# Tuning a nanobody against ribose 5-phosphate isomerase B

The target is ribose 5-phosphate isomerase B from an Armatimonadota bacterium: MRVAFGCDHAGVVLREPIAQALAELQVEVEDFGTFEGAPVDYCLYAEPVARAVASGEAELGILACGTGVGMAIAANKVPGAYAAHASDPYTARMAREHNGANILALGGRVVGAGLAQDIVRAFVTAQPSTDERHARRRRQFRELERRALQGGR

The starting nanobody: QVQLVESGGGSVQAGGSLRLSCAASGRILSESNAAWFRQAPGKERENVAVITRRIDNPYYAESVKGRFTISRDNAKNTVYLQMNSLKPEDTAVYYCAATRGLLTPSSGYDALQYWGQGTQVTVSS

Folding the sequences together gives this model.
Amino acid sequence: MRVAFGCDHAGVVLREPIAQALAELQVEVEDFGTFEGAPVDYCLYAEPVARAVASGEAELGILACGTGVGMAIAANKVPGAYAAHASDPYTARMAREHNGANILALGGRVVGAGLAQDIVRAFVTAQPSTDERHARRRRQFRELERRALQGGR
Amino acid sequence: QVQLVESGGGSVQAGGSLRLSCAASGRILSESNAAWFRQAPGKERENVAVITRRIDNPYYAESVKGRFTISRDNAKNTVYLQMNSLKPEDTAVYYCAATRGLLTPSSGYDALQYWGQGTQVTVSS
Repeated sequence: MRVAFGCDHAGVVLREPIAQALAELQVEVEDFGTFEGAPVDYCLYAEPVARAVASGEAELGILACGTGVGMAIAANKVPGAYAAHASDPYTARMAREHNGANILALGGRVVGAGLAQDIVRAFVTAQPSTDERHARRRRQFRELERRALQGGR
Repeated sequence: QVQLVESGGGSVQAGGSLRLSCAASGRILSESNAAWFRQAPGKERENVAVITRRIDNPYYAESVKGRFTISRDNAKNTVYLQMNSLKPEDTAVYYCAATRGLLTPSSGYDALQYWGQGTQVTVSS
């Protein structure tokens, strides 16, 4: 499994706990940056990570900023990227299982190291449900996306 | 087996410039993040610069910002370090490194999987 990771300056604090969780899961990771606390625009990282996931170069993405919300919004502008913001492991797991999310967004000012590891493990180890109820909802997401690309009708 | 080979080291007077090159067999440098490290005698190895595969926003150590520029040429599978305004404090063995892992400062960059043998840079006053 290959994971794309990106963060802004506020997400740098989560690099270490996320690295530890992904190493324990034996996940290959591409690191998009950033590396230090000098302010950067989170869209600079969200878009390339989302494109790597949407193209299939990475199976999943992980994005971190101050709250995770901006990363989720930005990533969701890329067709084929389905980002979920989560601050707990249950939401992260359900986002994957029920909603077919392929990008996790979390906040370095919101979650501590241990919780970040639990969230990442829950997201990465979950599998999309084959239940038709949830599969139908995922098809509806793709249809909404398709219409938006054709001018919103 | 991937091997990284540094070149371009040498002796220069303070204020001078050198350009280091790092070449690899295979495609490792075009498919990985790359970094330059240096080690002065009696000191710990330190990160000098990092360039990611995808995003043109390199990291530089504070001691070299504005003087050094990291770049890559994926067609040649090569990474460069342009070193300008060199100071005697820049005297060290310079190492090229590559990784497909997540870089963290607290891990001492343990995710770096491939290292060159190093090239000597000597800056005289």

Residues are numbered sequentially along each chain, not by an antibody scheme. All structures and outcomes here are computed, and none has been checked by experiment.

The site centers on a strand and loop of the target, running from Glu28 to Glu36, with helices on either side. The nanobody's CDR2 faces target Phe32, Phe35 and Tyr45, along with the acidic Glu30 and Glu57. CDR1 reaches the backbone of target Asp31, while CDR3 lies between the strand and the helix bearing target Arg15, Glu16 and Ala19.

Each step makes one or more replacements in the parent, the best nanobody so far, and is compared with it.

## Step 1: Leu102 and Leu103

Changing leucine 102 to tyrosine and leucine 103 to arginine sharply decreases predicted affinity. In the parent, Leu102 nestles among target Phe5, Ile18, Ala19, Val29 and Asp31. Leu103 rests on target Phe35 while its backbone hydrogen-bonds to Arg15 and Asp31. The variant cannot be placed reliably. Added bulk and charge probably suit these largely nonpolar surfaces poorly, but the two effects cannot be separated. The starting design remains the parent.

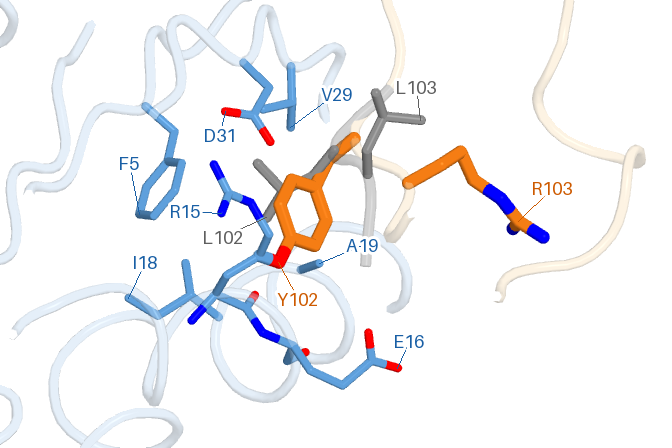
Leucine 102 to tyrosine and leucine 103 to arginine, with old side chains gray, new ones orange, and target residues including Phe5, Arg15, Ile18 and Asp31 blue. Throughout, dashed lines are the polar contacts of just the one model drawn; some don't hold up in repeat predictions, and the text doesn't count them.

## Step 2: Asn33

In CDR1, asparagine 33 to lysine is computed to be strongly unfavorable and is dropped. The parent's short amide hydrogen-bonds to the backbone of target Asp31, whereas the variant finds no convincing binding mode. Lysine may be too long for such a close approach to the main chain.

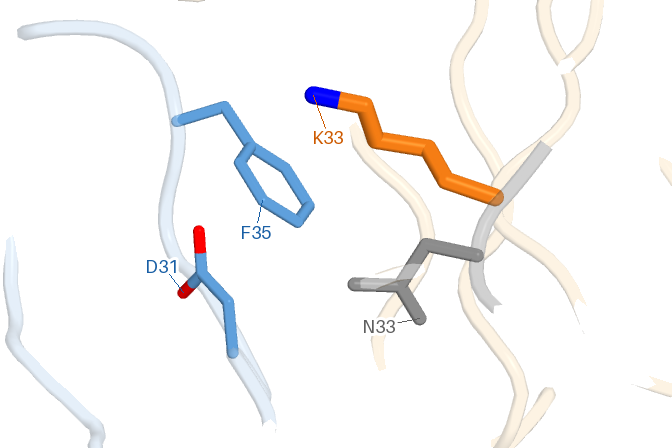
Asparagine 33 to lysine, with target Asp31 and Phe35.

## Step 3: Arg53

The CDR2 replacement of arginine 53 to lysine underperforms in silico, so arginine stays. Arg53 forms salt bridges with target Glu30 and Glu57, while lysine only grazes Glu30. Since the charge is unchanged, the difference probably lies in arginine's reach and its broad guanidinium group, which can span neighboring carboxylates.

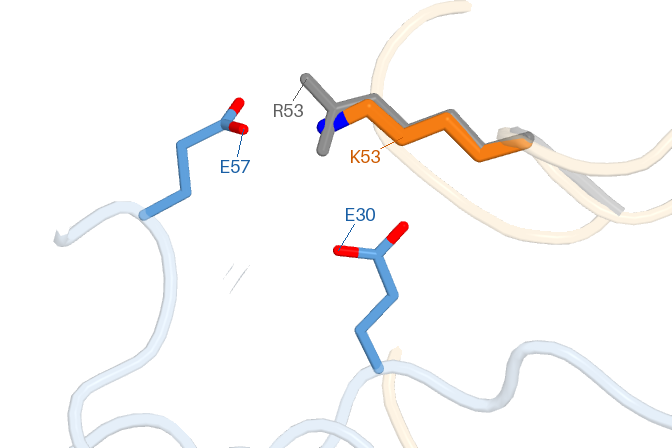
Arginine 53 to lysine, beside target Glu30 and Glu57.

## Step 4: Asn33

Asparagine 33 to aspartate is inferior by the score and is not kept. Aspartate gains a salt bridge to target Arg15, but gives up the backbone hydrogen bond and sits against the similarly charged Asp31. CDR2 shifts too. Its Thr52 moves from target Phe35 to Asp31 and Gly33, its Arg53 loses target Glu57, and its Arg54 trades packing against target Glu30 for a main-chain hydrogen bond to Asp31. The gains apparently do not cover the repulsion and lost contacts.

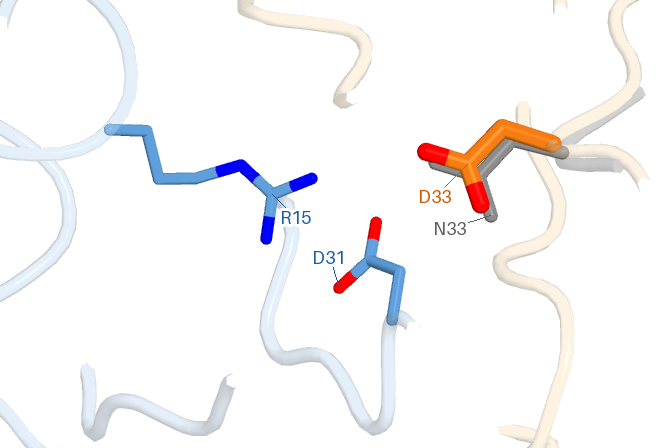
Asparagine 33 to aspartate near target Arg15 and Asp31, with the old binder superposed on the new pose.

## Step 5: Leu103

With leucine 103 to glycine, the nanobody is much less likely to bind, by the model, and the parent stands. Glycine only brushes target Asp31 and Phe35, and the backbone hydrogen bonds to Arg15 and Asp31 disappear. Next door, binder Thr104 loses its hold on target Glu16. The leucine side chain likely steadies this stretch of CDR3, positioning the main chain as well as covering Phe35.

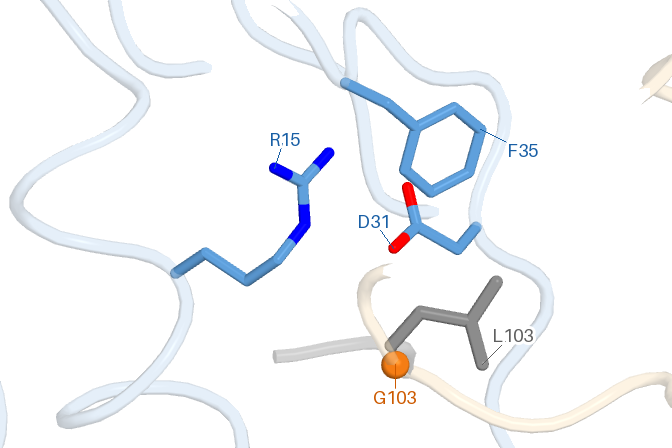
Leucine 103 to glycine, with target Arg15, Asp31 and Phe35.

## Step 6: Leu102

Leucine 102 to arginine causes a large decrease in predicted affinity and is discarded. No dependable arrangement of the complex emerges. The likely difficulty is burying a charge in the hydrophobic pocket that leucine fills between target Phe5, Ile18, Ala19 and Val29, even with Asp31 nearby.

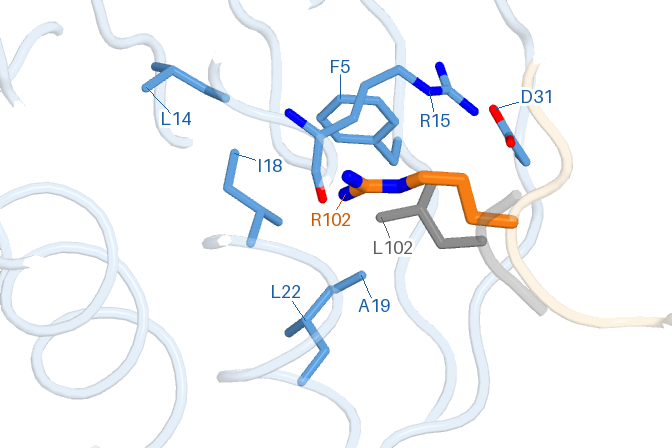
Leucine 102 to arginine, overlaid on the parent's pose among target residues including Phe5, Leu14, Ile18 and Leu22.

## Step 7: Arg53

Arginine 53 to asparagine is computed to be unfavorable, leaving the parent unchanged. The amide manages a hydrogen bond to target Glu30, but the salt bridges to Glu30 and Glu57 are gone. A short, neutral side chain seems an incomplete substitute at this acidic patch.

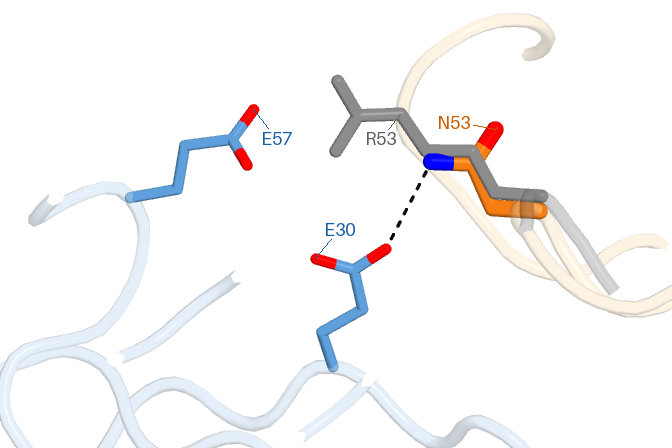
Arginine 53 to asparagine, with target Glu30 and Glu57.

## Step 8: Arg54

Arginine 54 to lysine underperforms badly in silico and is set aside. Arg54 lies against target Glu30 and Phe32 and pairs its charge with Glu30 and Glu57. Lysine retains Phe32 and Glu57 but lets go of Glu30. As at binder position 53, positive charge alone appears insufficient without the shape to engage both glutamates.

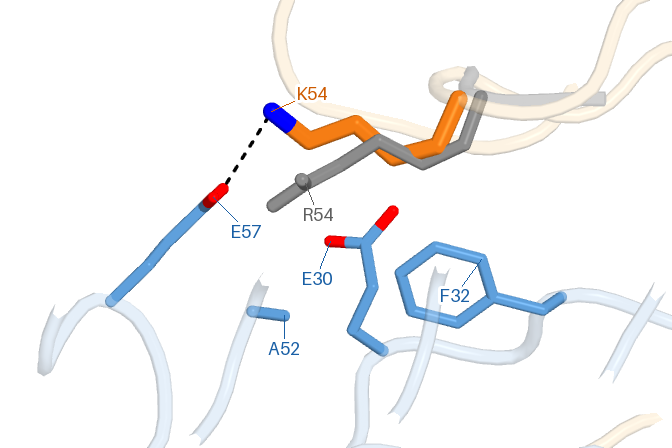
Arginine 54 to lysine, with target Glu30, Phe32, Ala52 and Glu57.

## Step 9: Thr52 and Ser106

Together, threonine 52 to leucine and serine 106 to alanine are far inferior by the score, and neither is retained. Leucine extends threonine's contact with target Phe35 to Phe32 and Gly33, and binder Asn57 now meets target Leu44. Alanine, however, lacks the hydroxyl with which serine hydrogen-bonds to target Glu16. That loss, crowding by the leucine, or both could be responsible.

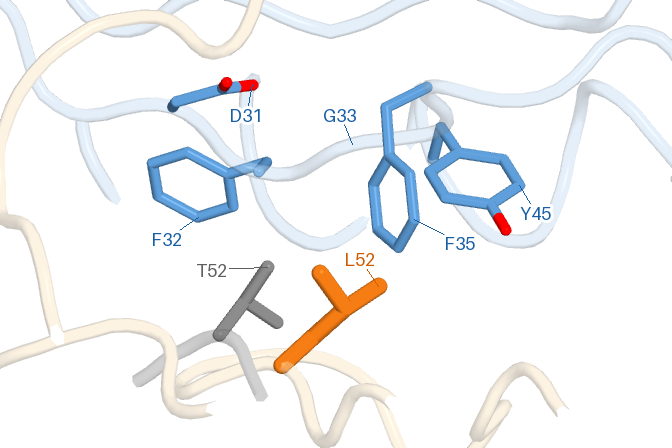
Threonine 52 to leucine, with target Asp31, Phe32, Gly33, Phe35 and Tyr45.

## Step 10: Asp110

Aspartate 110 to asparagine increases predicted affinity, and this variant becomes the parent. Neither residue makes a persistent target contact from this CDR3 position, so contacts do not explain the gain. Removing a negative charge may ease the approach to an acidic surface.

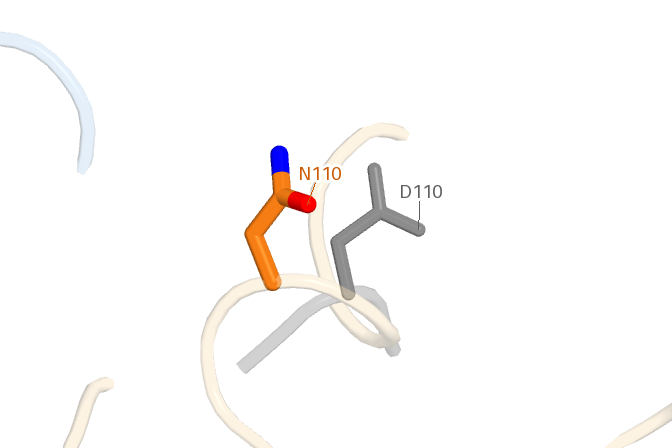
Aspartate 110 to asparagine, with no target residue near enough to show.

## Step 11: Thr52

Threonine 52 to valine makes the new parent less likely to bind, by the model, so threonine remains. Valine, similar in size but without the hydroxyl, keeps target Phe35 and adds Phe32. Elsewhere, salt bridges are lost between binder Arg53 and target Glu57, and between binder Lys65 and target Glu36. The extra nonpolar contact may come at the cost of how CDR2 is seated.

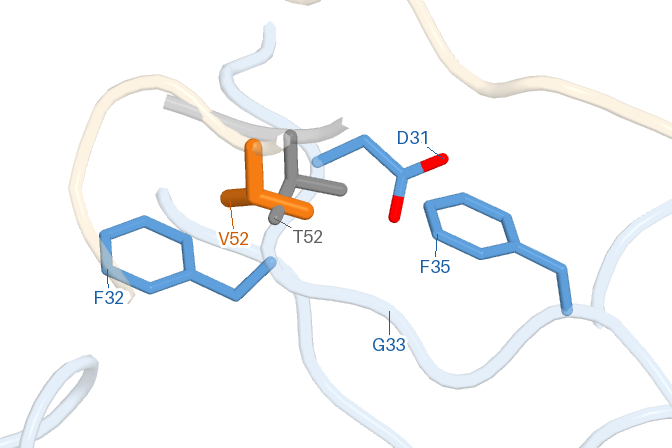
Threonine 52 to valine, beside target Asp31, Phe32, Gly33 and Phe35.

## Step 12: Tyr59

Tyrosine 59 to leucine is computed to be highly unfavorable and goes no further. Both side chains lie against target Phe35 and Glu36. Binder Asn57 gains contact with target Leu44, while the salt bridge from binder Lys65 to target Glu36 breaks. The flat aromatic ring probably fits this target loop better than a branched side chain and may help align that bridge.

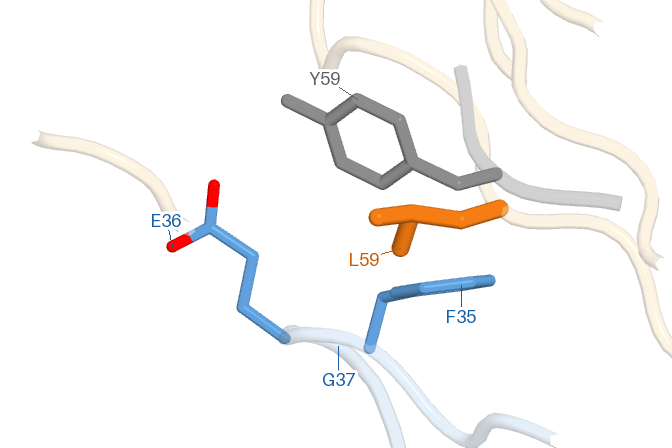
Tyrosine 59 to leucine, with target Phe35, Glu36 and Gly37.

## Step 13: Asn33

On changing asparagine 33 to tyrosine, predicted affinity decreases steeply, and the parent is kept. Tyrosine leans on target Asp31 without hydrogen-bonding to its backbone. Taken with lysine and aspartate, this suggests that the position suits a compact, neutral hydrogen-bonding group.

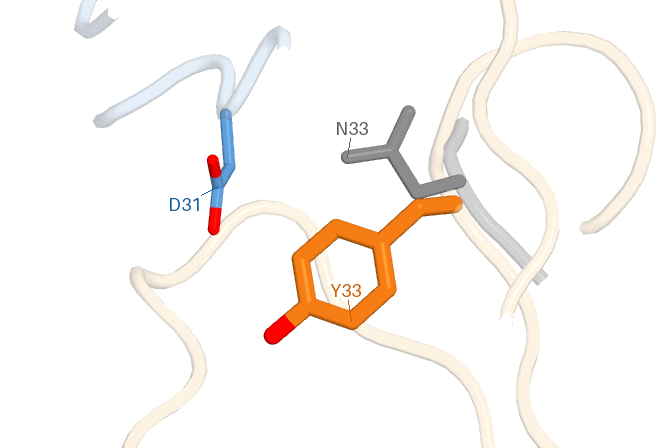
Asparagine 33 to tyrosine, next to target Asp31.

## Step 14: Ile55 and Leu102

Combining isoleucine 55 to arginine with leucine 102 to lysine gives a variant far less likely to bind, by the model, and both are dropped. In the parent, Ile55 covers target Phe32, Leu44, Tyr45 and Pro48, so each replacement brings charge to a hydrophobic patch. The variant's placement is too uncertain to interpret. Step 6 suggests that a cation at binder position 102 could be enough, leaving the effect at 55 unresolved.

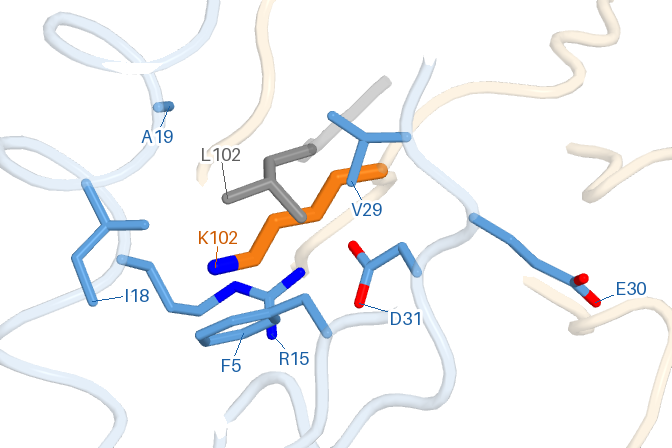
Leucine 102 to lysine, overlaid on the parent's pose with target residues including Phe5, Ile18, Ala19 and Val29.

## Step 15: Arg53

Arginine 53 to asparagine, now in the parent carrying Asn110, is greatly inferior by the score and is again rejected. The salt bridges to target Glu30 and Glu57 give way to a glancing contact with Glu30. Even the hydrogen bond of step 7 is absent, which may contribute to the larger penalty.

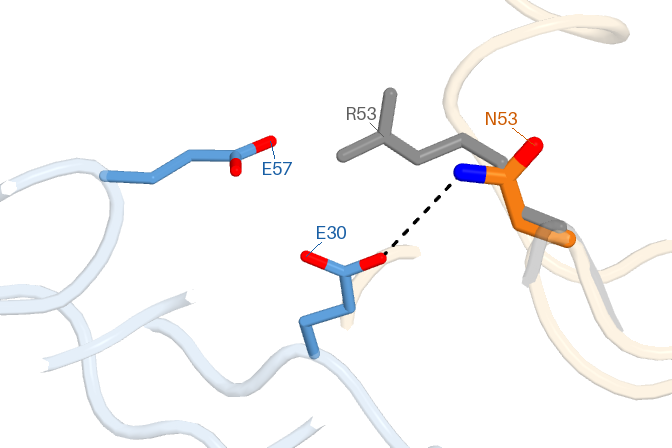
Arginine 53 to asparagine, shown with target Glu30 and Glu57.

## Step 16: Thr99 and Ala111

The variant with threonine 99 to valine and alanine 111 to glycine outperforms the parent in silico and takes its place. Neither CDR3 position contacts the target consistently, before or after, and binder Val50 actually loses contact with target Phe35. The contacts therefore offer no explanation. An effect on loop conformation is plausible, but cannot be assigned to either replacement alone.

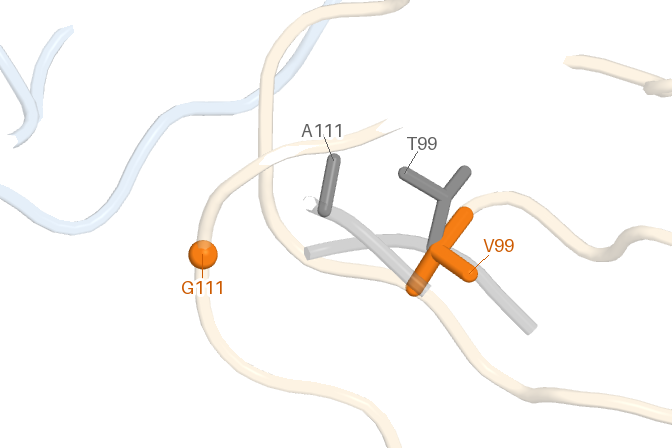
Threonine 99 to valine and alanine 111 to glycine, with no target residue close enough to draw.

## Step 17: Asp56

Aspartate 56 to glycine leaves predicted affinity about the same, so the parent stays. Although its CDR2 neighbors engage the target, this position has no lasting contact with either residue in place. Removing a negative charge is evidently not enough to help everywhere.

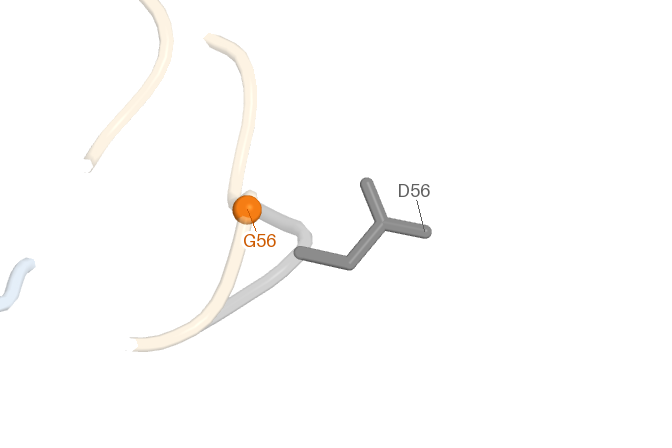
Aspartate 56 to glycine, with no target residue within drawing range.

## The final design

The best design comes from step 16 and outperforms the start in silico. It carries aspartate 110 to asparagine, threonine 99 to valine and alanine 111 to glycine.

Its sequence: QVQLVESGGGSVQAGGSLRLSCAASGRILSESNAAWFRQAPGKERENVAVITRRIDNPYYAESVKGRFTISRDNAKNTVYLQMNSLKPEDTAVYYCAAVRGLLTPSSGYNGLQYWGQGTQVTVSS

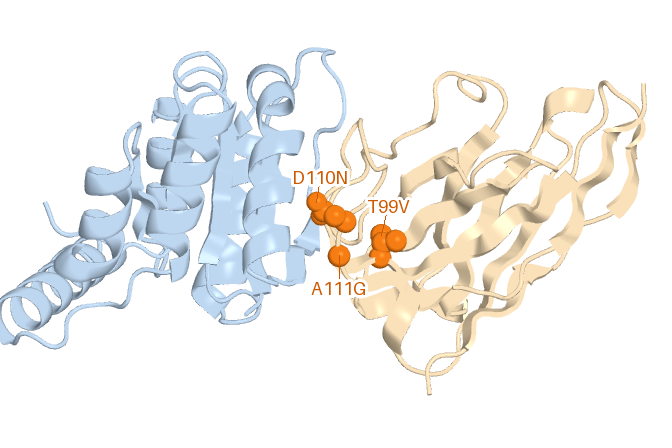
The final complex, with the target pale blue, the binder pale orange, and side chains that differ from the start as orange spheres.

The interface is predicted with confidence and preserves most of the original contacts. In CDR3, Arg100 now forms a salt bridge with target Glu28, Gly101 makes a main-chain hydrogen bond with target Val29, and Asn110 rests against target Ala19. In the nanobody framework, Lys65 pairs with target Glu36, although binder Glu62 brings a like charge close to that glutamate.

## What this target wants from a binder

The predictions favor hydrophobic anchors in CDR3: Leu102 in the pocket around target Phe5 and Ile18, and Leu103 over target Phe35 with its backbone bonded to Arg15 and Asp31. In CDR2 they favor arginines at 53 and 54 for target Glu30 and Glu57, a small polar threonine at 52, and an aromatic tyrosine at 59 against target Phe35 and Glu36. In CDR1, the neutral amide of Asn33 suits the backbone of target Asp31. Binder Ile55 supplies nonpolar contact, and binder Thr104 and Ser106 offer hydroxyls to target Glu16, though no step isolates their contributions.

The predictions disfavor a cation in the hydrophobic pocket, glycine at binder position 103, charge or bulk at 33, lysine in place of either arginine, and extra packing gained at the expense of polar contacts. The computed gains come from keeping the anchors and making modest replacements in CDR3 outside the original contact surface.